# Mutational analysis of a minibinder against a polyketide cyclase/dehydrase

Target (polyketide cyclase/dehydrase): MWTHEESIEIDATPAQVWAVFADVPGWQRWNAGIERIQLHGPFATGTTFTMQPPGTDAFVSTLIAVDEQQAFTDETLIDETRVVVDHRIEALSPRRVRVTYATQITGPEAASIGPQVTGDFGDVLRALKRIAEEAG

Starting binder (71 residues): IMTLRSFFKARISSARQRKRSEIEELRRRGGGGSPEEIAATARKFERKIAEAQRKLARVLEFERERERERR

Folding the sequences together gives this model.
């Protein structure tokens, strides 16, 4: 099993950060690595989402947990390897949170793919901070 | 969630590791694995890696186009 955590502190409320997370169609406006994202149902446990740029395979993930204003978790399969990313919101004060992307990878290739999966999360978290603080 | 770049980079890394692992397993069998079996396994993964590399290249080109349009 391969694990990774990366965090950032954001001057926003849990509700403000959650509003950004729940606006899945809006993710591509601030997260440079997101392209043509489609949520196939409500932002709730069991819903899948996809990204499919022209000329490539669809990238498919499943929301396996959604706990309003606290966390959501997605699962993606890469061959026989299972990638789970938990996105946690922890209130530090009324207008400050810590957001953590916690990754857990299981399967025979976990150590090979872990660094590739998590390598841009620092940039992603900085972008989340920017948009969430602008909304406040 | 993973970005598109990260997804395809992960697929390339996975395929490379699986190639190494399967060839090592073939070599460990009695008789050291046949050259034909090893070559066939290598070609299978080389095709998977090349396809994933082409898809990554398309993703990166698309990202460059988006950045140019934003500037």

The site comprised a largely hydrophobic pocket, including target W27, F59, I78 and V117, bordered by acidic residues such as D57, D79, E109 and D120. The starting binder placed its N-terminal loop in the pocket and its first helix along target I113 and Q116, while its second helix lay near target E35 and G55. All structures and binding effects described here were computed, and none was measured. Each mutant was made from, and compared with, the best design so far, and mutations always refer to the binder.

## 1. S21R

S21R was predicted to improve affinity. Binder S21, in the first helix, had no steady partner on the target, whereas the longer, positively charged arginine formed a salt bridge with target E109. Giving this acidic residue a countercharge may have supplied the benefit. The mutation was carried forward.

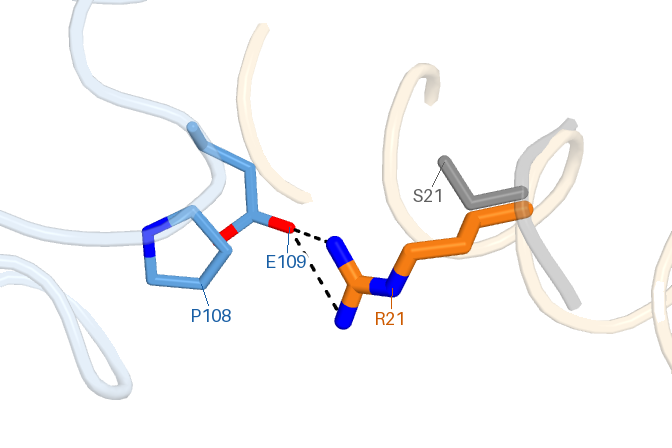
S21R near target P108 and E109, with the old side chain in gray, the new one in orange and target residues in blue. Each close-up shows one of several predicted models, with close polar atoms joined by dashes; the text counts only contacts that most of the models share.

## 2. A10S

The binder received A10S, and the outcome was a steep decline in predicted binding. Binder A10, in the first helix, had rested against target I113, but the mutant could not be placed reliably on the target. A hydroxyl group was probably costly in this tight, nonpolar spot. Alanine was retained.

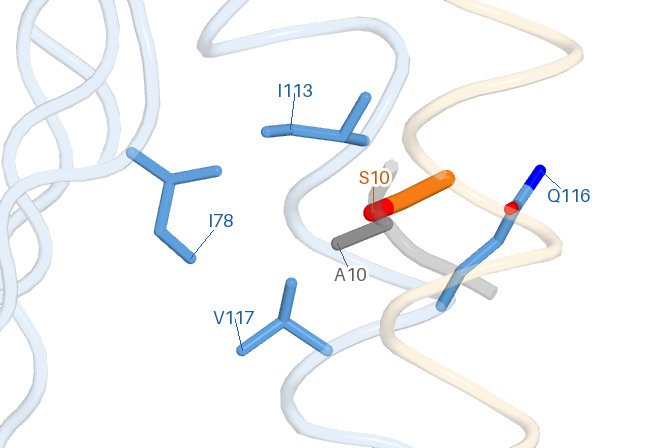
A10S with target I78, I113, Q116 and V117.

## 3. S14P

The binding prediction for S14P was a large loss. Binder S14 had hydrogen-bonded to target D79 and touched E109, and no dependable complex emerged with proline. Lacking a backbone amide hydrogen, proline likely disrupted the first helix where it ran along the target. The mutation was discarded.

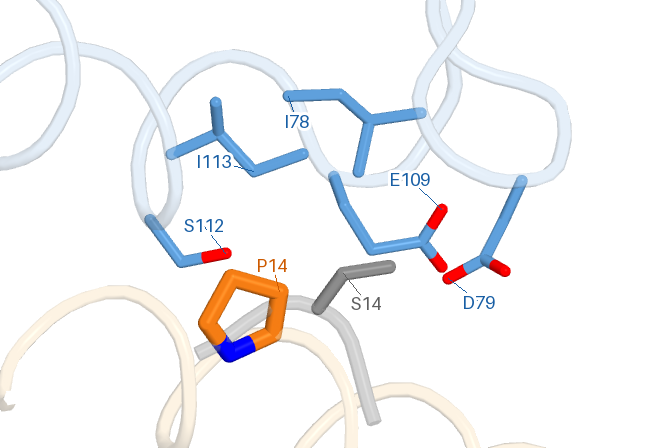
S14P overlaid on the earlier design's pose, with target I78, D79, E109, S112 and I113.

## 4. R58Q, E63R and R70A

Together, R58Q, E63R and R70A were flagged for a predicted affinity loss. All three lay in the second helix. Binder Q58 met target T56 in place of glancing contacts with P54 and G55, binder R63 only grazed target A32, and binder A70 lacked the arginine's hydrogen bond to the backbone of target Q28. The loss could not be assigned to any one mutation, and none was kept.

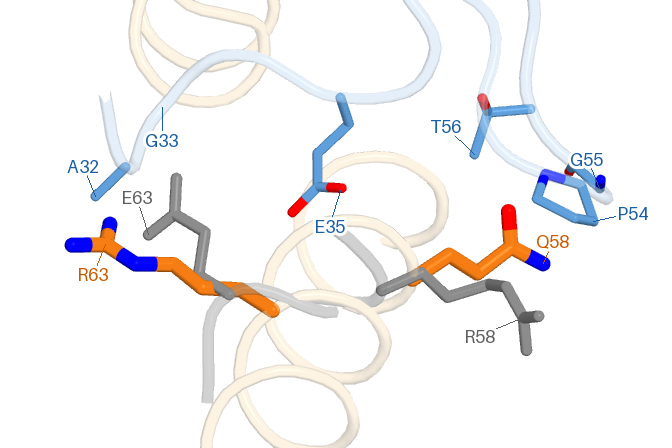
R58Q and E63R with target A32, G33, E35, P54, G55 and T56.

## 5. I1M

I1M improved the computed affinity. The binder's first residue kept its backbone hydrogen bonds to target D74 and H87 and its contact with W27, while exchanging target F49 for W30 and M51. Nearby, binder R5 gained a salt bridge to target D120, and binder L4 lost a backbone hydrogen bond to target G33. Removing the rigid β-branch of isoleucine may have let the terminus settle more comfortably. This mutant became the best design so far.

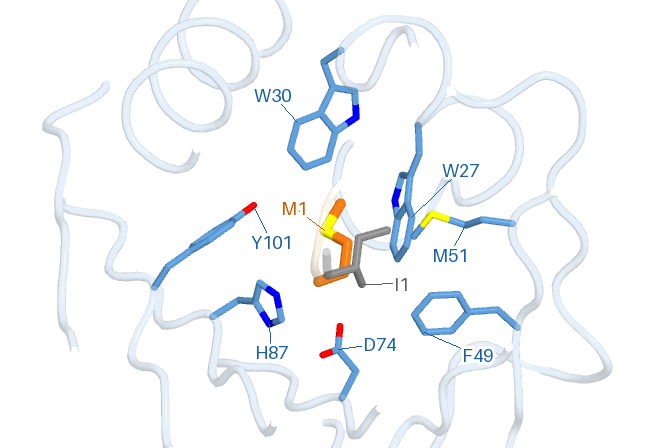
I1M among target W27, W30, F49, M51, D74, H87 and Y101.

## 6. K55Y

K55Y was introduced, with essentially no change in predicted binding. Binder K55, in the second helix, had both touched and hydrogen-bonded to target T56. Tyrosine kept the contact without the bond, suggesting that this bond contributed little. Lysine stayed in place.

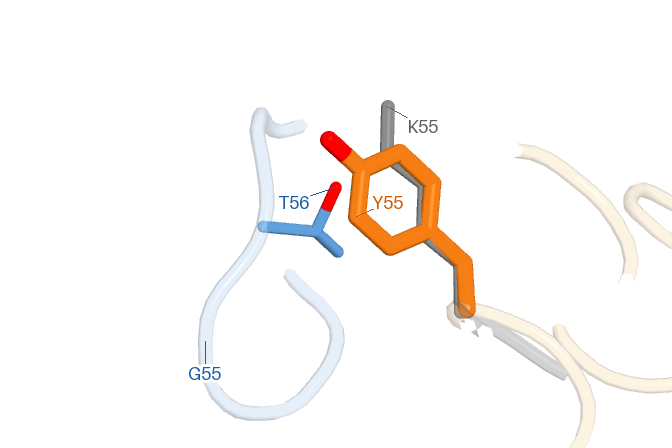
K55Y beside target G55 and T56.

## 7. A10F

For A10F, the predicted result was a large loss of binding. The ring retained alanine's contact with target I113 and also reached I78 and T81, but binder M2 and F7 both lost contact with target T76. The extra bulk apparently displaced its neighbours, so new contacts did not amount to a better fit. The mutation was dropped.

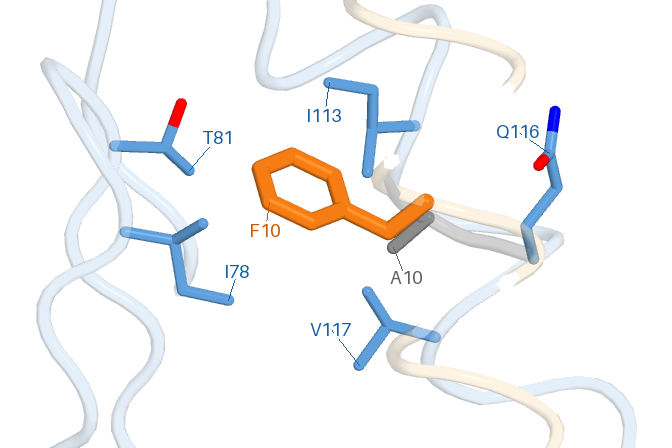
A10F with target I78, T81, I113, Q116 and V117.

## 8. S6T

S6T was flagged for an expected loss of affinity. Binder S6, early in the first helix, had lain against target V117 and hydrogen-bonded to D120 and the backbone of Q116. Threonine only brushed these residues, and binder T3 also lost its hydrogen bond to target D120. The added methyl group probably crowded a closely fitted polar network. Serine was retained.

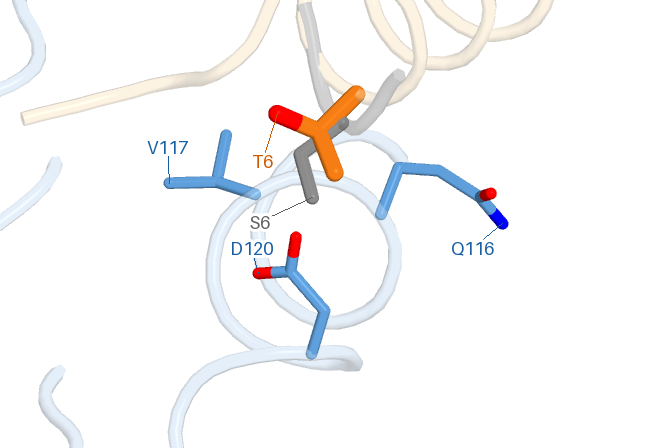
S6T with target Q116, V117 and D120.

## 9. R58F

R58F left predicted affinity about where it was. Binder R58 had donated a hydrogen bond to the backbone of target G55, whereas phenylalanine only skimmed P54 and G55. Binder V59 gained a contact with target P53, so the lost bond may have been either minor or compensated. The mutation was not adopted.

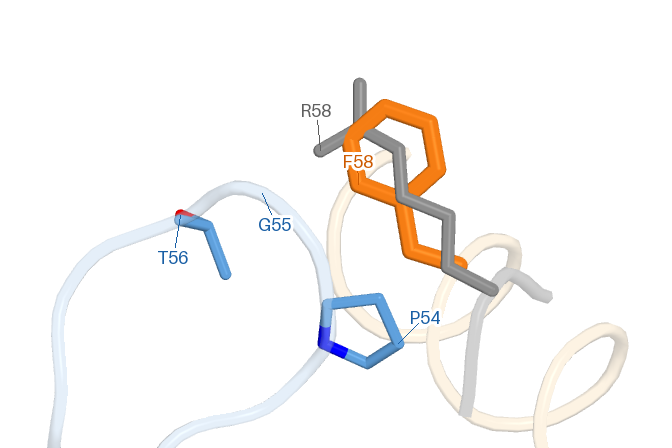
R58F beside target P54, G55 and T56.

## 10. M1L, T3V and R18H

M1L, T3V and R18H were made together, and predicted binding declined sharply. Beforehand, binder M1 had sat against target W27, W30 and M51, binder T3 had hydrogen-bonded to target D120, and binder R18 had formed a salt bridge with target D79. The mutant's position on the target was uncertain. Valine lacks threonine's hydroxyl, and histidine is shorter than arginine and mostly neutral, so lost polar interactions were a plausible cause, although the three effects could not be separated. All three mutations were discarded.

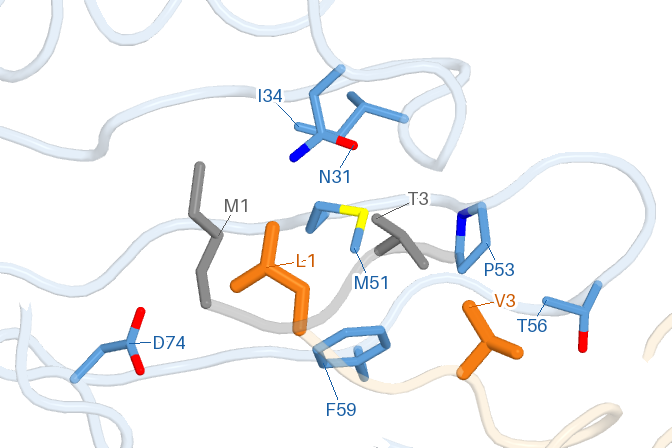
M1L and T3V with target N31, I34, M51, P53, T56, F59 and D74.

## 11. R21V

The binding prediction for R21V was no appreciable change. Valine gave up the salt bridge to target E109, but binder R18 switched from target D79 to E109. This suggested that either arginine could supply the countercharge, which would explain the tolerance. Binder R21 was kept.

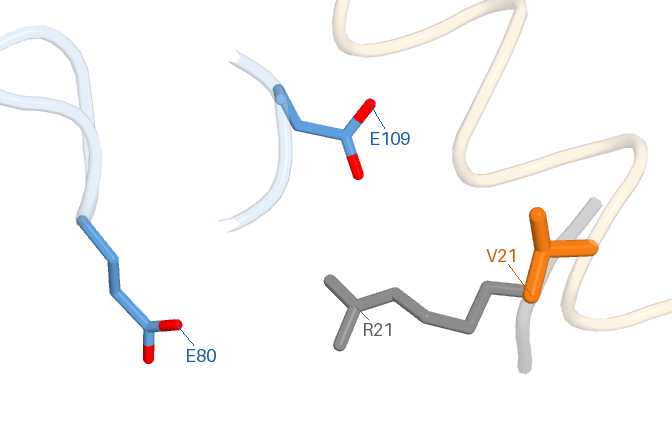
R21V near target E80 and E109.

## 12. R58L

R58L registered as neutral for predicted affinity. Like phenylalanine, leucine lost the hydrogen bond to target G55 and made only glancing contact with that loop, while binder V59 again met target P53. Position 58 thus appeared to accept quite different side chains. Arginine remained.

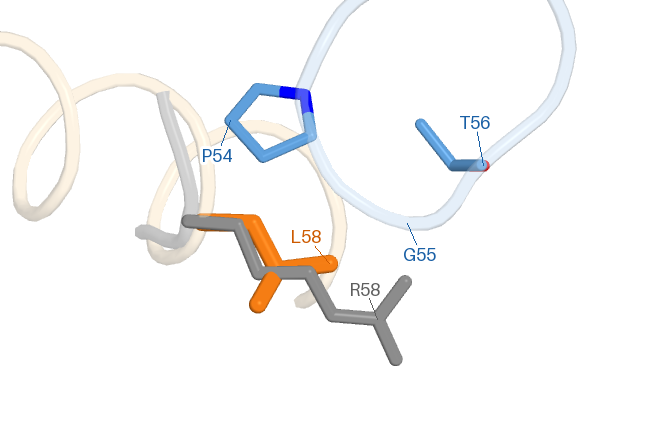
R58L beside target P54, G55 and T56.

## 13. L4A, F7Y and K55Y

The combination of L4A, F7Y and K55Y was predicted to improve affinity. At the start of the first helix, binder L4 had contacted target I34, M51, P53 and F59, whereas the smaller alanine touched G33 and P53. Binder Y7 kept phenylalanine's contacts with target F59, T76 and I78. Binder Y55 stayed against target T56 but now hydrogen-bonded to D57.

In addition, binder F8 reached target T56, and binder R11 formed a salt bridge with target D57, suggesting a closer fit against that loop. K55Y alone had been neutral, so the gain presumably involved the other mutations or their combination. All three were carried forward.

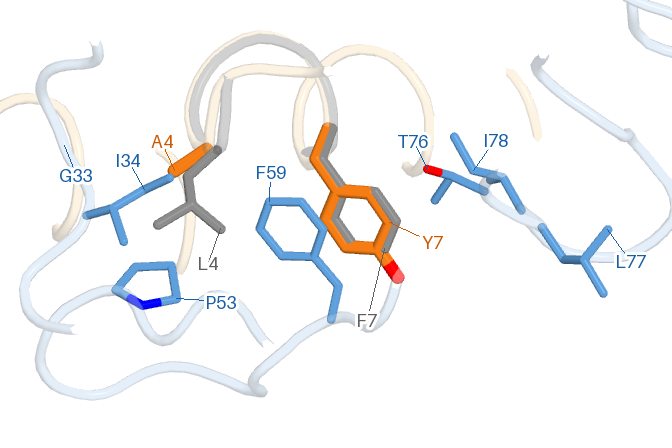
L4A and F7Y with target G33, I34, P53, F59, T76, L77 and I78.

## 14. Y7F

The reversion Y7F was made, and computed binding was practically unchanged. Either ring lay against target F59, T76 and I78, so the hydroxyl appeared dispensable. By elimination, the preceding gain may have come from L4A, alone or with K55Y, although L4A was never tested by itself. Tyrosine was retained.

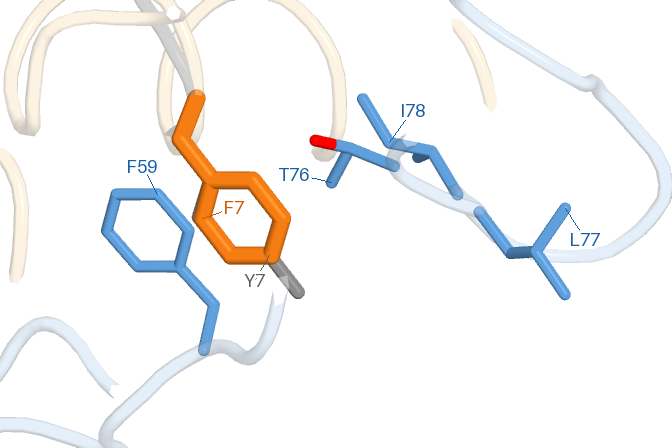
Y7F with target F59, T76, L77 and I78.

## 15. Y7A

For Y7A, the binding prediction was a loss. Alanine still touched target F59 but could not reach T76 or I78. Since tyrosine and phenylalanine had performed alike, the likely contribution of this position was a ring large enough to span the mostly nonpolar patch. The mutation was rejected.

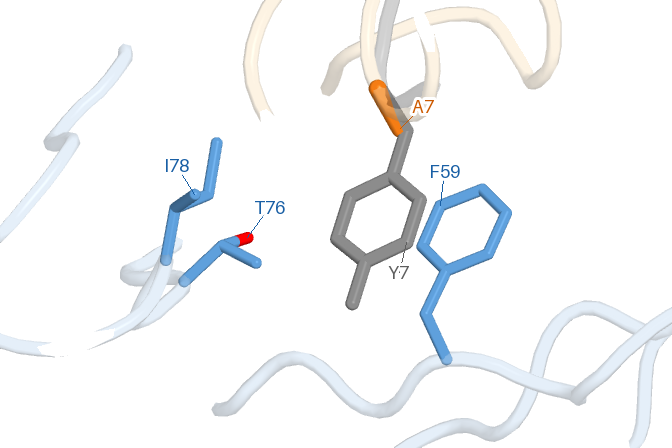
Y7A with target F59, T76 and I78.

## 16. A10D

A10D was flagged for a large predicted loss of affinity. Alanine had fitted against target I113, whereas aspartate yielded no trustworthy binding arrangement. Burying a charge among hydrophobic side chains was probably very unfavorable. Together with the serine and phenylalanine mutants, this implied that the position needed to be both small and nonpolar. Alanine was kept.

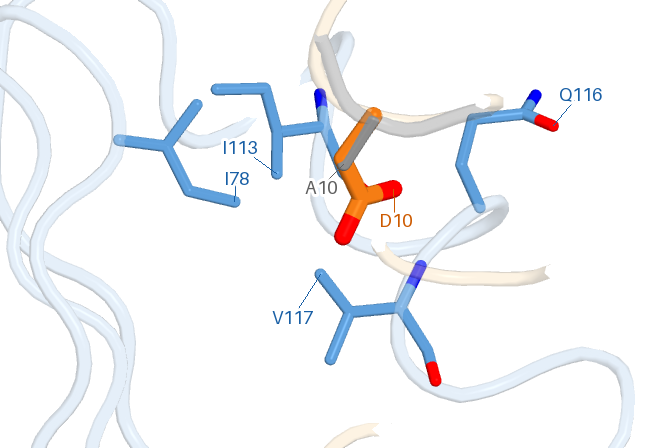
A10D overlaid on the earlier design's pose, with target I78, I113, Q116 and V117.

## 17. S14A

S14A left modelled affinity much as it was. Binder S14 had hydrogen-bonded to target D79 and touched I113, while alanine contacted target E109 instead. The hydrogen bond therefore seemed expendable, supporting backbone disruption as the reason for proline's effect. Serine stayed.

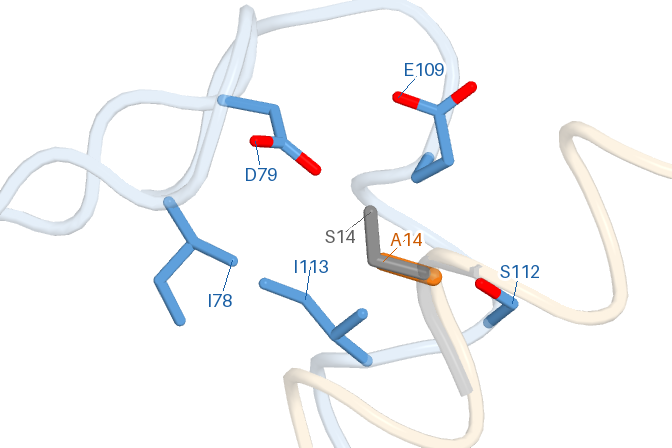
S14A with target I78, D79, E109, S112 and I113.

## 18. M1S

The binder received M1S, and the outcome for predicted binding was no real change. Serine preserved the backbone hydrogen bonds to target D74 and H87, stayed against W27, and touched F49 in place of W30. The earlier advantage of methionine over isoleucine was thus more plausibly due to the absence of a β-branch than to hydrophobic bulk. Methionine was retained.

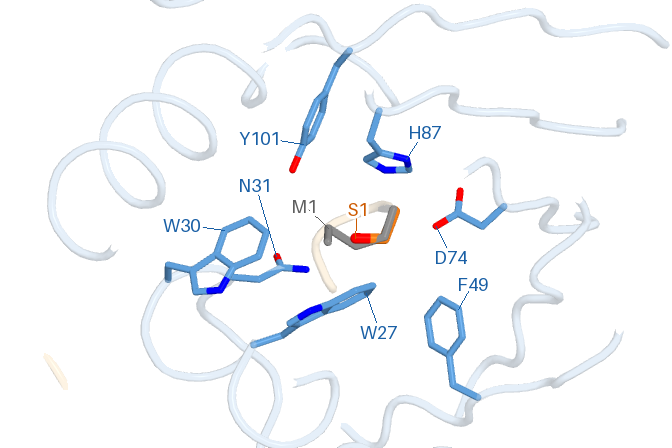
M1S among target W27, W30, N31, F49, D74, H87 and Y101.

## 19. R70L

R70L registered as having little effect on predicted affinity. Binder R70, at the end of the second helix, had been close to the similarly charged target R130, while leucine made no lasting contact. Any repulsion was presumably weak at this edge of the interface. The mutation was not adopted.

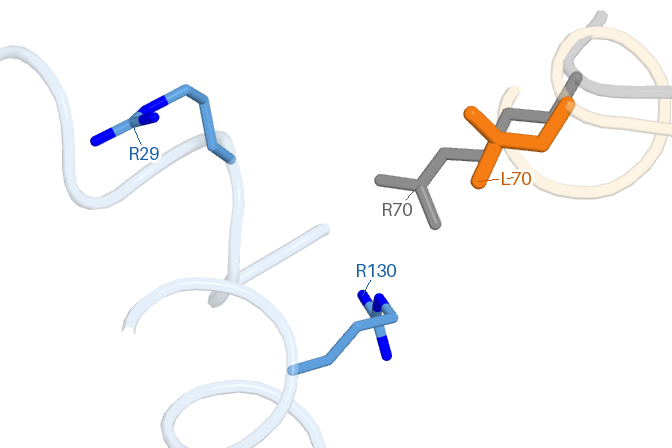
R70L near target R29 and R130.

## Final design

The best design overall was mutant 13, which differed from the start by I1M, L4A, F7Y, S21R and K55Y. Its predicted binding was far better than that of the starting binder, and its interface was modelled with confidence.

Final binder: MMTARSYFKARISSARQRKRREIEELRRRGGGGSPEEIAATARKFERKIAEAQRYLARVLEFERERERERR

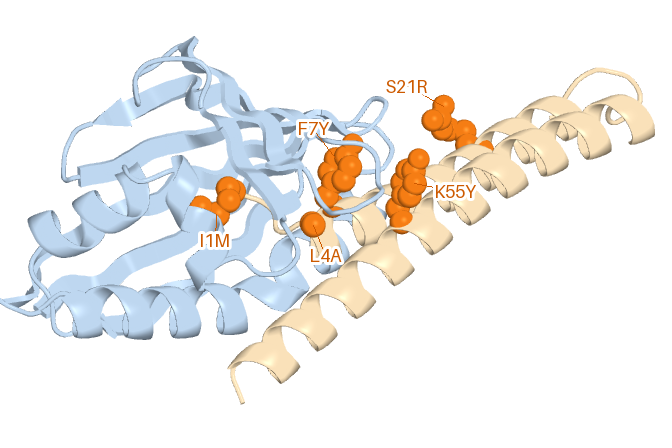
The final complex, with the target in pale blue, the binder in pale orange and side chains that differ from the start as orange spheres.

## What the predictions favored

The predictions favored an interface carried by the binder's N-terminal loop and first helix. Position 1 bonded through its backbone to target D74 and H87, and unbranched methionine or serine suited it. Binder M2, never varied, lay against target I78, V83 and V117. Position 7 favored an aromatic ring across target F59, T76 and I78, and position 10 favored alanine against target I113. Serine was preferred to threonine at position 6, near the hydrogen bond from binder T3 to target D120.

Around this core, the favored design matched target D57, D79, E80 and E109 with binder R11, R18 and R21, although R21 was replaceable with R18 present. Alanine at position 4 and tyrosine at 55 were supported only as part of a combination. Positions 58 and 70 tolerated single hydrophobic substitutions without benefit.

The predictions argued against polar, charged or bulky residues at position 10, proline at 14, added bulk at 6 and removal of the ring at 7. They also disfavored the combinations M1L/T3V/R18H and R58Q/E63R/R70A, without identifying the mutations responsible.